Changing a nanobody against a bacterial SHSP domain-containing protein

The target is an SHSP domain-containing protein from bacteria, with this sequence: MAFEKFVPPQAAGTRPRATIRPSGLISFDAASVVAFGLESVKFAILFFDKTRKIVGVKTSKKNDEEGALPLSKRRRSVSLKSPQFFHQYGLSVDESQRFEVSRDSTDGMLLINVSDVKRRRGRRPKKA

The starting binder is a nanobody, numbered sequentially along its chain: EVQLVESGGGLVQPGGSLRLSCTTSTSLSSINIVGWYRQAPGKQRELVASINSDGYKNYADSMKGRFTISRDNARNTVFLEMNNLTTEDTAVYYCNALRLTPNLYLLEYWGQGTQVTVSS

Modelled complex:
Amino acid sequence: MAFEKFVPPQAAGTRPRATIRPSGLISFDAASVVAFGLESVKFAILFFDKTRKIVGVKTSKKNDEEGALPLSKRRRSVSLKSPQFFHQYGLSVDESQRFEVSRDSTDGMLLINVSDVKRRRGRRPKKA
Amino acid sequence: EVQLVESGGGLVQPGGSLRLSCTTSTSLSSINIVGWYRQAPGKQRELVASINSDGYKNYADSMKGRFTISRDNARNTVFLEMNNLTTEDTAVYYCNALRLTPNLYLLEYWGQGTQVTVSS
């Protein structure tokens, strides 16, 4: 008889994660919200490091920097939406994908490594 | 492992006030977020208010101005002051706690609930 591994419920997660959706929504899970104090911030600015394929998320309590996007808060998650960002950098997805979130030790920016993202491919129908 | 005990519910007339208490079995300073949720009959459970370990408070829009959340770390207690109550506030009120372990595993705890009834 093999041991059955207990895996915690997916809604809570075991590590801080964010989901990137086809709509251009980034949703930080409850673990991310708690770990990075996202309940107290209201805005975020998106950055992209093309070389490392890292999405940077700089949060703030005020809308006082150009490029700030409002954060939406639902029960236990925090999200922001920018389909324009994903389109500009070719990071659009056809289905939701989950990524680990870390915090840069130098400037405190949230980091999402998307080097393994399954990007939306050109959808030109092939003629049969 | 963390137990949450609600108290302070009861029957109150419209326009009245109640103070709910949630006492934690472990140090409140070790709990990242404590919140109050409510569930009226036939409705989904909804957030009322939450408070994090830094004292940052978050309120559902419909509760703003009438409800106040606060914490007393010395007594391991989070309070919900509810003022100007109406019959729409009738529900079971639940305490909820979120604690992140050092290895970043999120743990969630619920109390048994306390009934609030607003009725003439």

All structures and outcomes here are computed predictions, and none is a measurement.

The first design makes the change L98F in the binder's CDR3 loop. The model cannot place the starting nanobody reliably, so L98 has no known contacts. Computed binding goes down. The aromatic ring brings no dependable placement, and the start remains the best design so far.

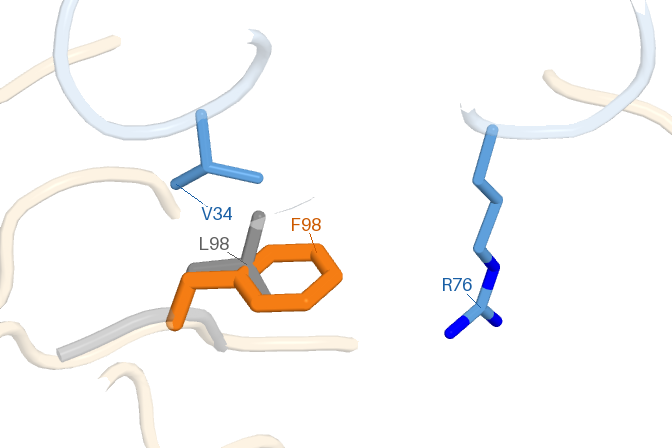
L98F near target V34 and R76, with the old side chain gray, the new one orange and target residues blue. Each close-up shows one of several predicted models, with close polar atoms joined by dashes; the text follows the consensus of the predictions, so the two can differ.

Next, L104G removes a CDR3 side chain whose partners are also unknown. This design underperforms the start in silico. Glycine allows more backbone flexibility, but the binder's position stays uncertain.

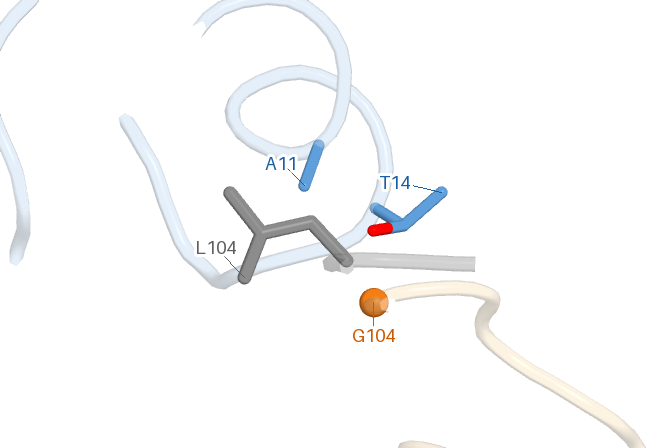
L104G near target A11 and T14.

The following design combines L104G with I33A in CDR1 and R99L in CDR3, trimming two greasy side chains and removing a positive charge. By the model, it is less likely to bind than the start. There are no trustworthy contacts to explain why.

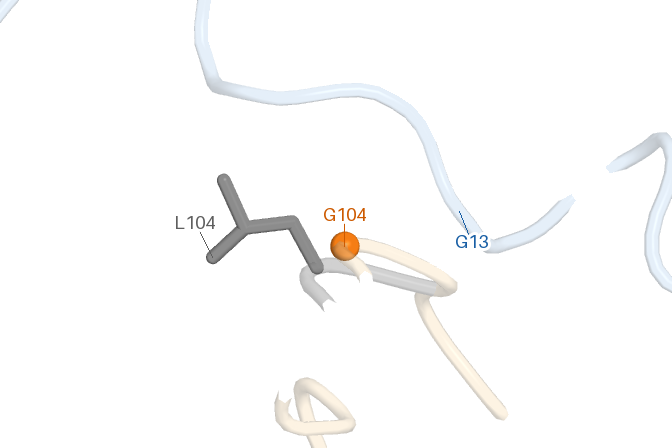
L104G near target G13.

I33L reshapes a CDR1 side chain, while L100Y and Y105H put different rings into CDR3. The modelled interaction gets weaker. With the binder still unplaced, no single change can be blamed.

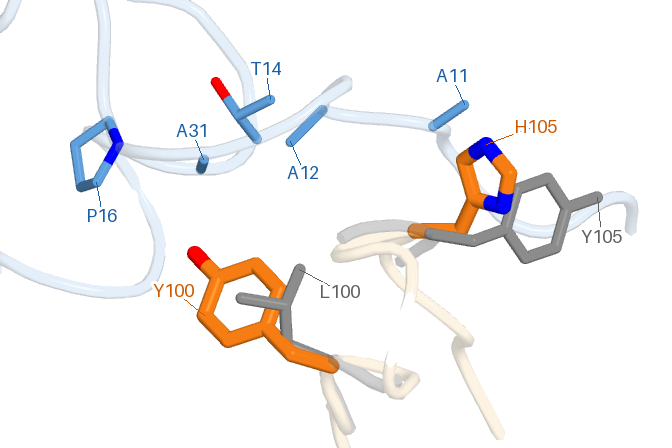
L100Y and Y105H near target A11, A12, T14, P16 and A31.

Again from the start, N58Y adds a ring to CDR2 and L106D replaces a CDR3 leucine with an acid. Computed binding drops, and neither new residue finds a reliable partner.

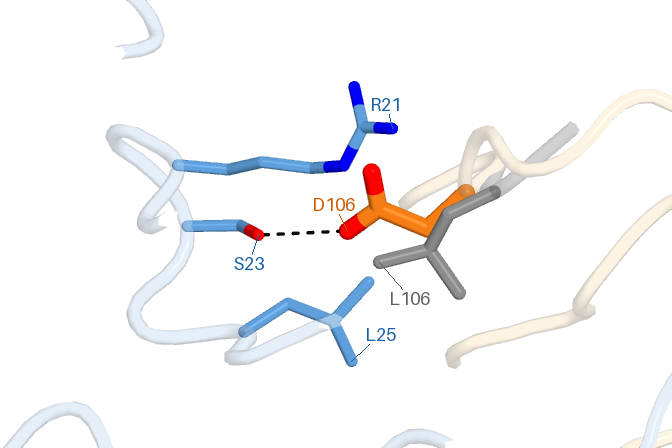
L106D near target R21, S23 and L25.

S50L and N52Y enlarge two small polar CDR2 residues, and L98R adds a positive charge to CDR3. The combination underperforms in silico, leaving the binder's location unresolved.

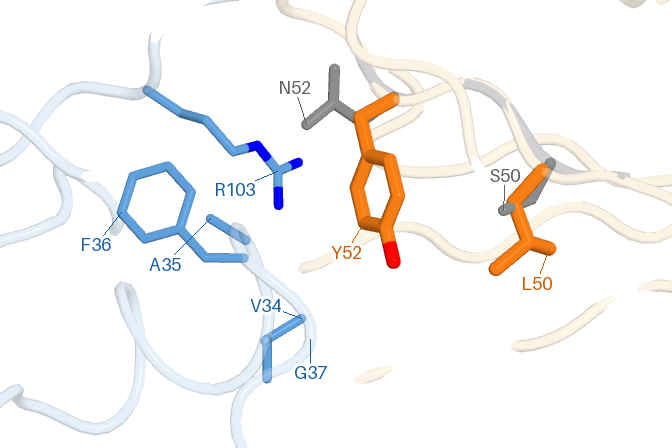
N52Y and S50L near target V34, A35, F36, G37 and R103.

I33V and L106I are conservative, each exchanging one branched hydrophobic side chain for another. The model rates this design less likely to bind than the start, with no clear interface to suggest a cause.

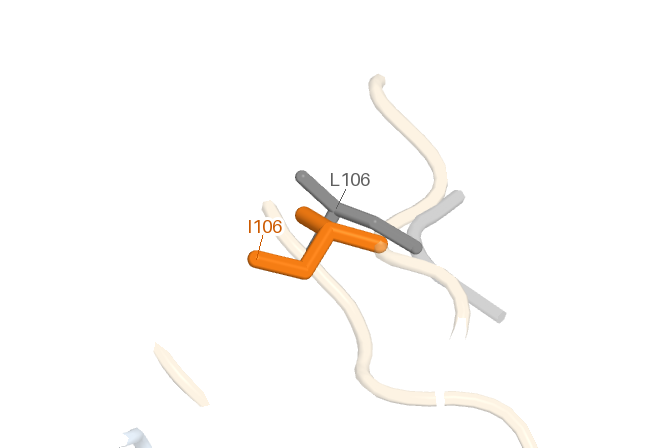
L106I, with no target residue close enough to draw.

Another design takes a hydroxyl from CDR2 with S50A and alters CDR3 with L104I and L106S. The modelled interaction weakens, and the arrangement of the two proteins remains doubtful.

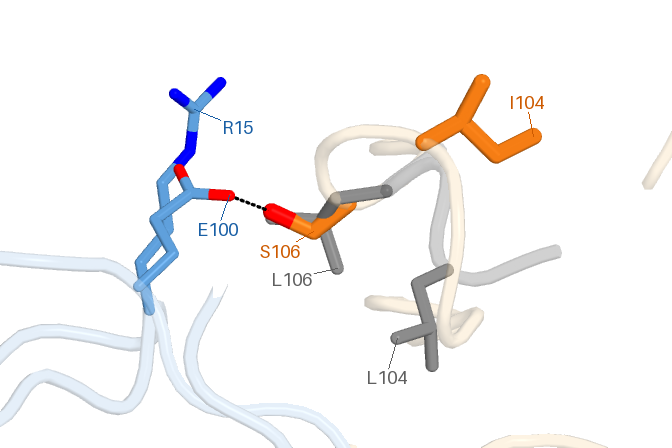
L106S and L104I near target R15 and E100.

K57T in CDR2 and R99W in CDR3 remove two positive charges, while N103S shortens a polar CDR3 residue. Computed binding falls, again without a credible placement. The start is still the best design so far.

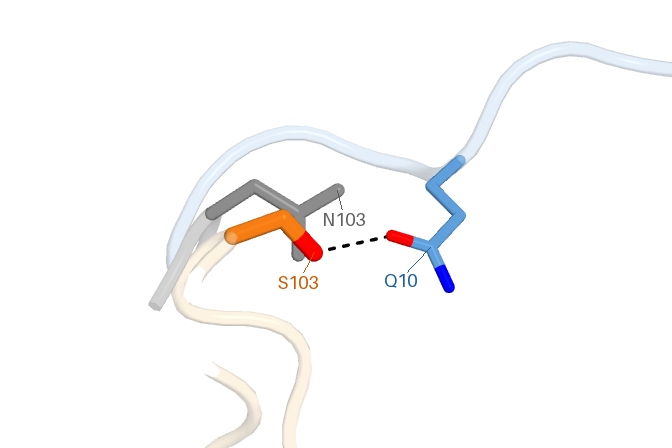
N103S near target Q10.

L107Y replaces a CDR3 leucine, whose contacts are unknown, with tyrosine. This design outperforms the start in silico, and the model now settles on a binding site. Y107 lies against A12 and G13 in a target loop. These small residues leave the backbone accessible, and a flat ring probably covers it better than leucine can. This becomes the best design so far.

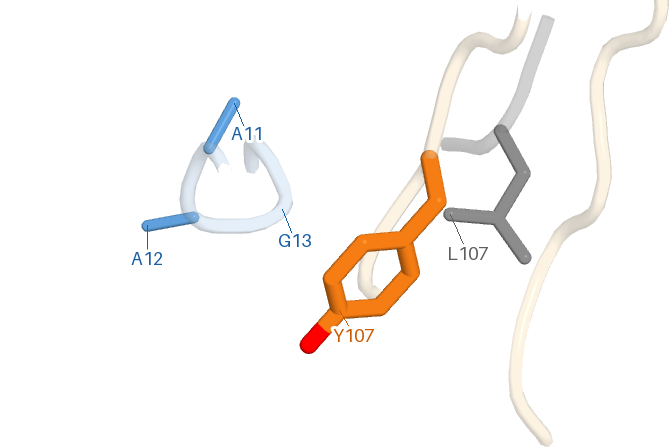
L107Y near target A11, A12 and G13.

With Y107 in place, the next design makes L98F and E108S in CDR3. L98 rests against target R76, while E108 has no consistent partner. Computed binding goes down sharply and the placement becomes unreliable. The ring may fit poorly in this arrangement, or the acid may matter indirectly, but the two effects cannot be separated. Neither change is kept.

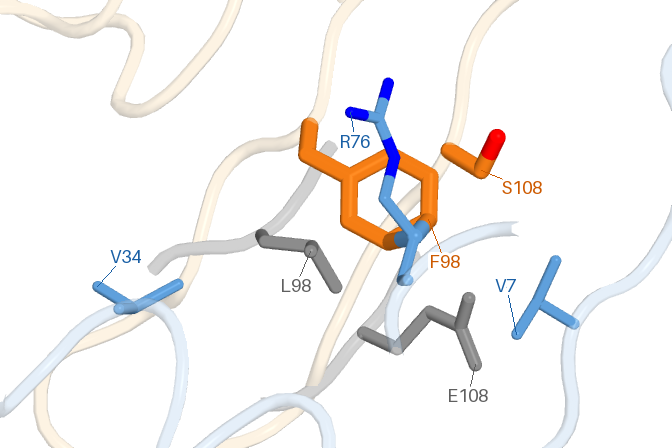
L98F and E108S near target V7, V34 and R76.

The Y107 design now receives L98F with L104G. Beforehand, L98 touches target R76 and L104 touches target P16. The modelled interaction gets much stronger, making this the best design so far.

The binder shifts on the target. F98 meets V34 on a target helix, and G104 only grazes target T14, R15 and P16. The binder's N32 gives up contact with target V34 and hydrogen-bonds to the backbone of target A35. In CDR2, D54 gains a hydrogen bond to target S40, and Y56 leans against that same serine. The binder loses a hydrogen bond from its Y37 to target R76 and a contact from its L106 to target A30.

Plausibly, removing the leucine at 104 lets CDR3 reseat so that phenylalanine can cover the hydrophobic valine. Each change alone lowered computed binding in the starting design, so the benefit appears to depend on their pairing, on Y107, or on both.

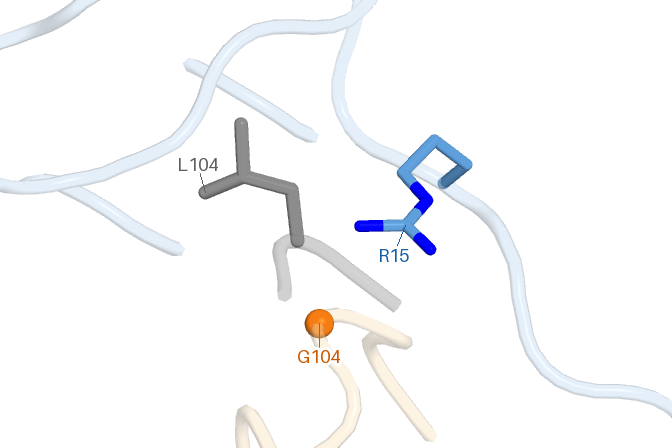
L104G near target R15.

From this new base, F98L and G104L restore both leucines, and Y105D replaces a CDR3 ring with an acid. F98 covers target V34, G104 skims the target loop, and Y105 lies along target G13, T14 and R15. By the model, the design is far less likely to bind, and it has no dependable placement. It differs from the earlier, well-placed Y107 design only by Y105D, which suggests that aspartate cannot replace the ring's broad contact, even with a target arginine nearby. All three changes are dropped.

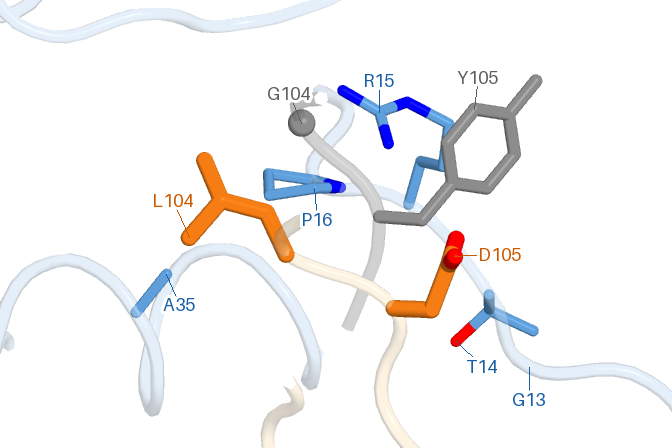
Y105D and G104L near target G13, T14, R15, P16 and A35.

N32D, L100F and G104S come next. In the best design so far, N32 hydrogen-bonds to the backbone of target A35, L100 nestles among target P16, A35 and F36, and G104 lightly brushes the loop. The design underperforms badly in silico, and the model can no longer position it. Aspartate lacks asparagine's hydrogen-bond donor, phenylalanine may crowd the leucine's niche, and serine may restrict the CDR3 backbone. Any of these could contribute, and none is carried forward.

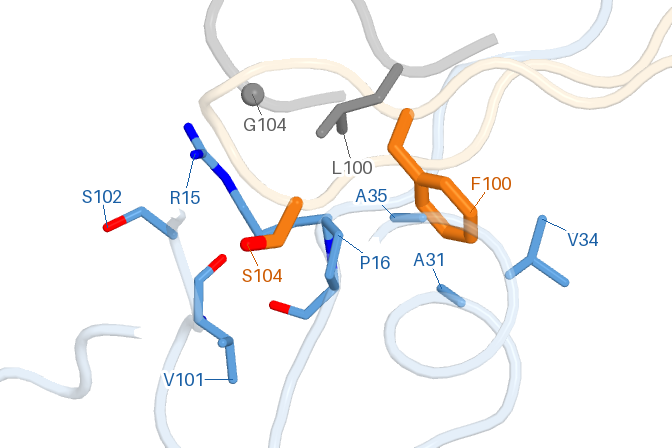
L100F and G104S near target R15, P16, A31, V34, A35, V101 and S102.

Y105N and Y107K exchange two CDR3 tyrosines for an amide and a positive charge. Y105 spans target G13 to R15, and Y107 covers target A12 and G13. Computed binding falls steeply, with no reliable interface left. Losing both flat surfaces against the target loop is the likely cause, though their shares are unknown. The best design so far keeps its tyrosines.

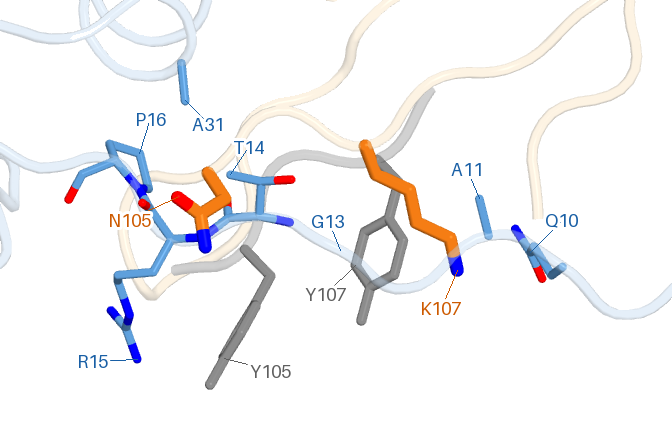
Y105N and Y107K near target Q10, A11, G13, T14, R15, P16 and A31.

I33L, K57I and N103S alter one residue in each CDR. I33 touches target V34, K57 has no lasting contact, and N103 hydrogen-bonds through its backbone to target R15. The modelled interaction gets stronger, and all three changes are kept. L33 still meets target V34, I57 remains without a steady partner, and S103 preserves the backbone bond. The binder's N32 also regains contact with target V34, perhaps reflecting a snugger CDR1 fit. The contacts do not reveal which change matters, and I33L and N103S both appeared in combinations that underperformed the start.

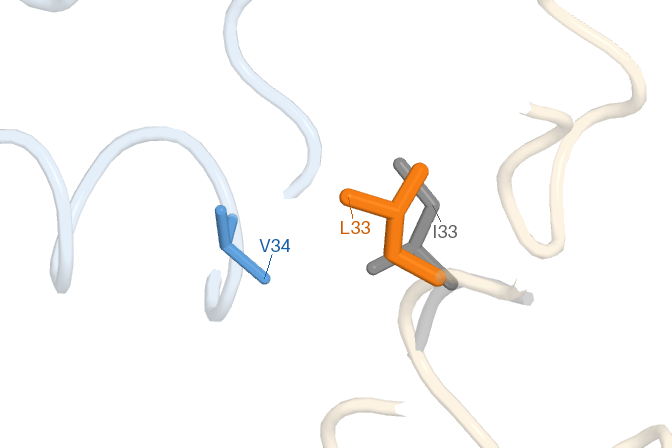
I33L near target V34.

This is the best design overall, carrying I33L, K57I, L98F, N103S, L104G and L107Y. It has a confidently modelled interface and is predicted to bind far better than the start. Its sequence is: EVQLVESGGGLVQPGGSLRLSCTTSTSLSSINLVGWYRQAPGKQRELVASINSDGYINYADSMKGRFTISRDNARNTVFLEMNNLTTEDTAVYYCNAFRLTPSGYLYEYWGQGTQVTVSS

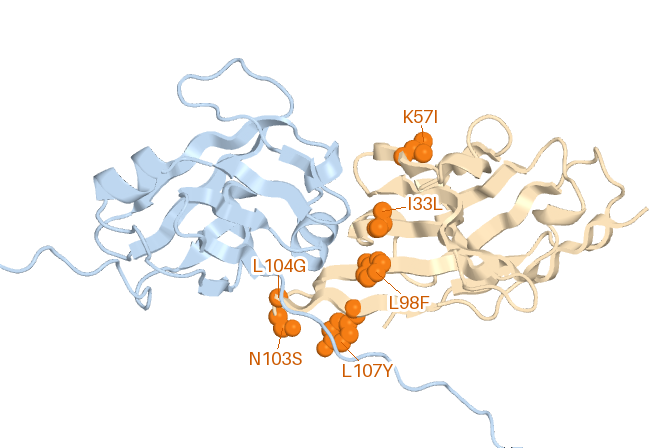
The final complex, with the target pale blue, the binder pale orange and side chains that differ from the start as orange spheres.

The predictions favor a binder that covers both the target's Q10 to P16 loop and its helical surface around V34 and A35. Along the loop, they favor flat aromatic side chains: binder Y105 against target G13 to R15, and Y107 against target Q10, A12 and G13, with Y109 also reaching Q10. Backbone hydrogen bonds link binder S103 to target R15 and binder L106 to target T14. Glycine suits binder position 104 when F98 and Y107 are present.

On the helical surface, the model favors hydrophobic side chains. Binder L33, F98 and L106 gather around target V34, and L100 fits among target P16, A35 and F36. Polar residues complete the interface: binder N32 bonds to the backbone of target A35, N52 and D54 bond to target S40, and Y56 lies against target E39 and S40. Several of these residues were never changed alone, so their roles are inferred from contacts.

The predictions argue against replacing the tyrosines at 105 and 107 with charged or small polar residues. They also disfavor combining an acid at 32 with added bulk at 100 and 104, and making L98F or L104G alone in the starting nanobody.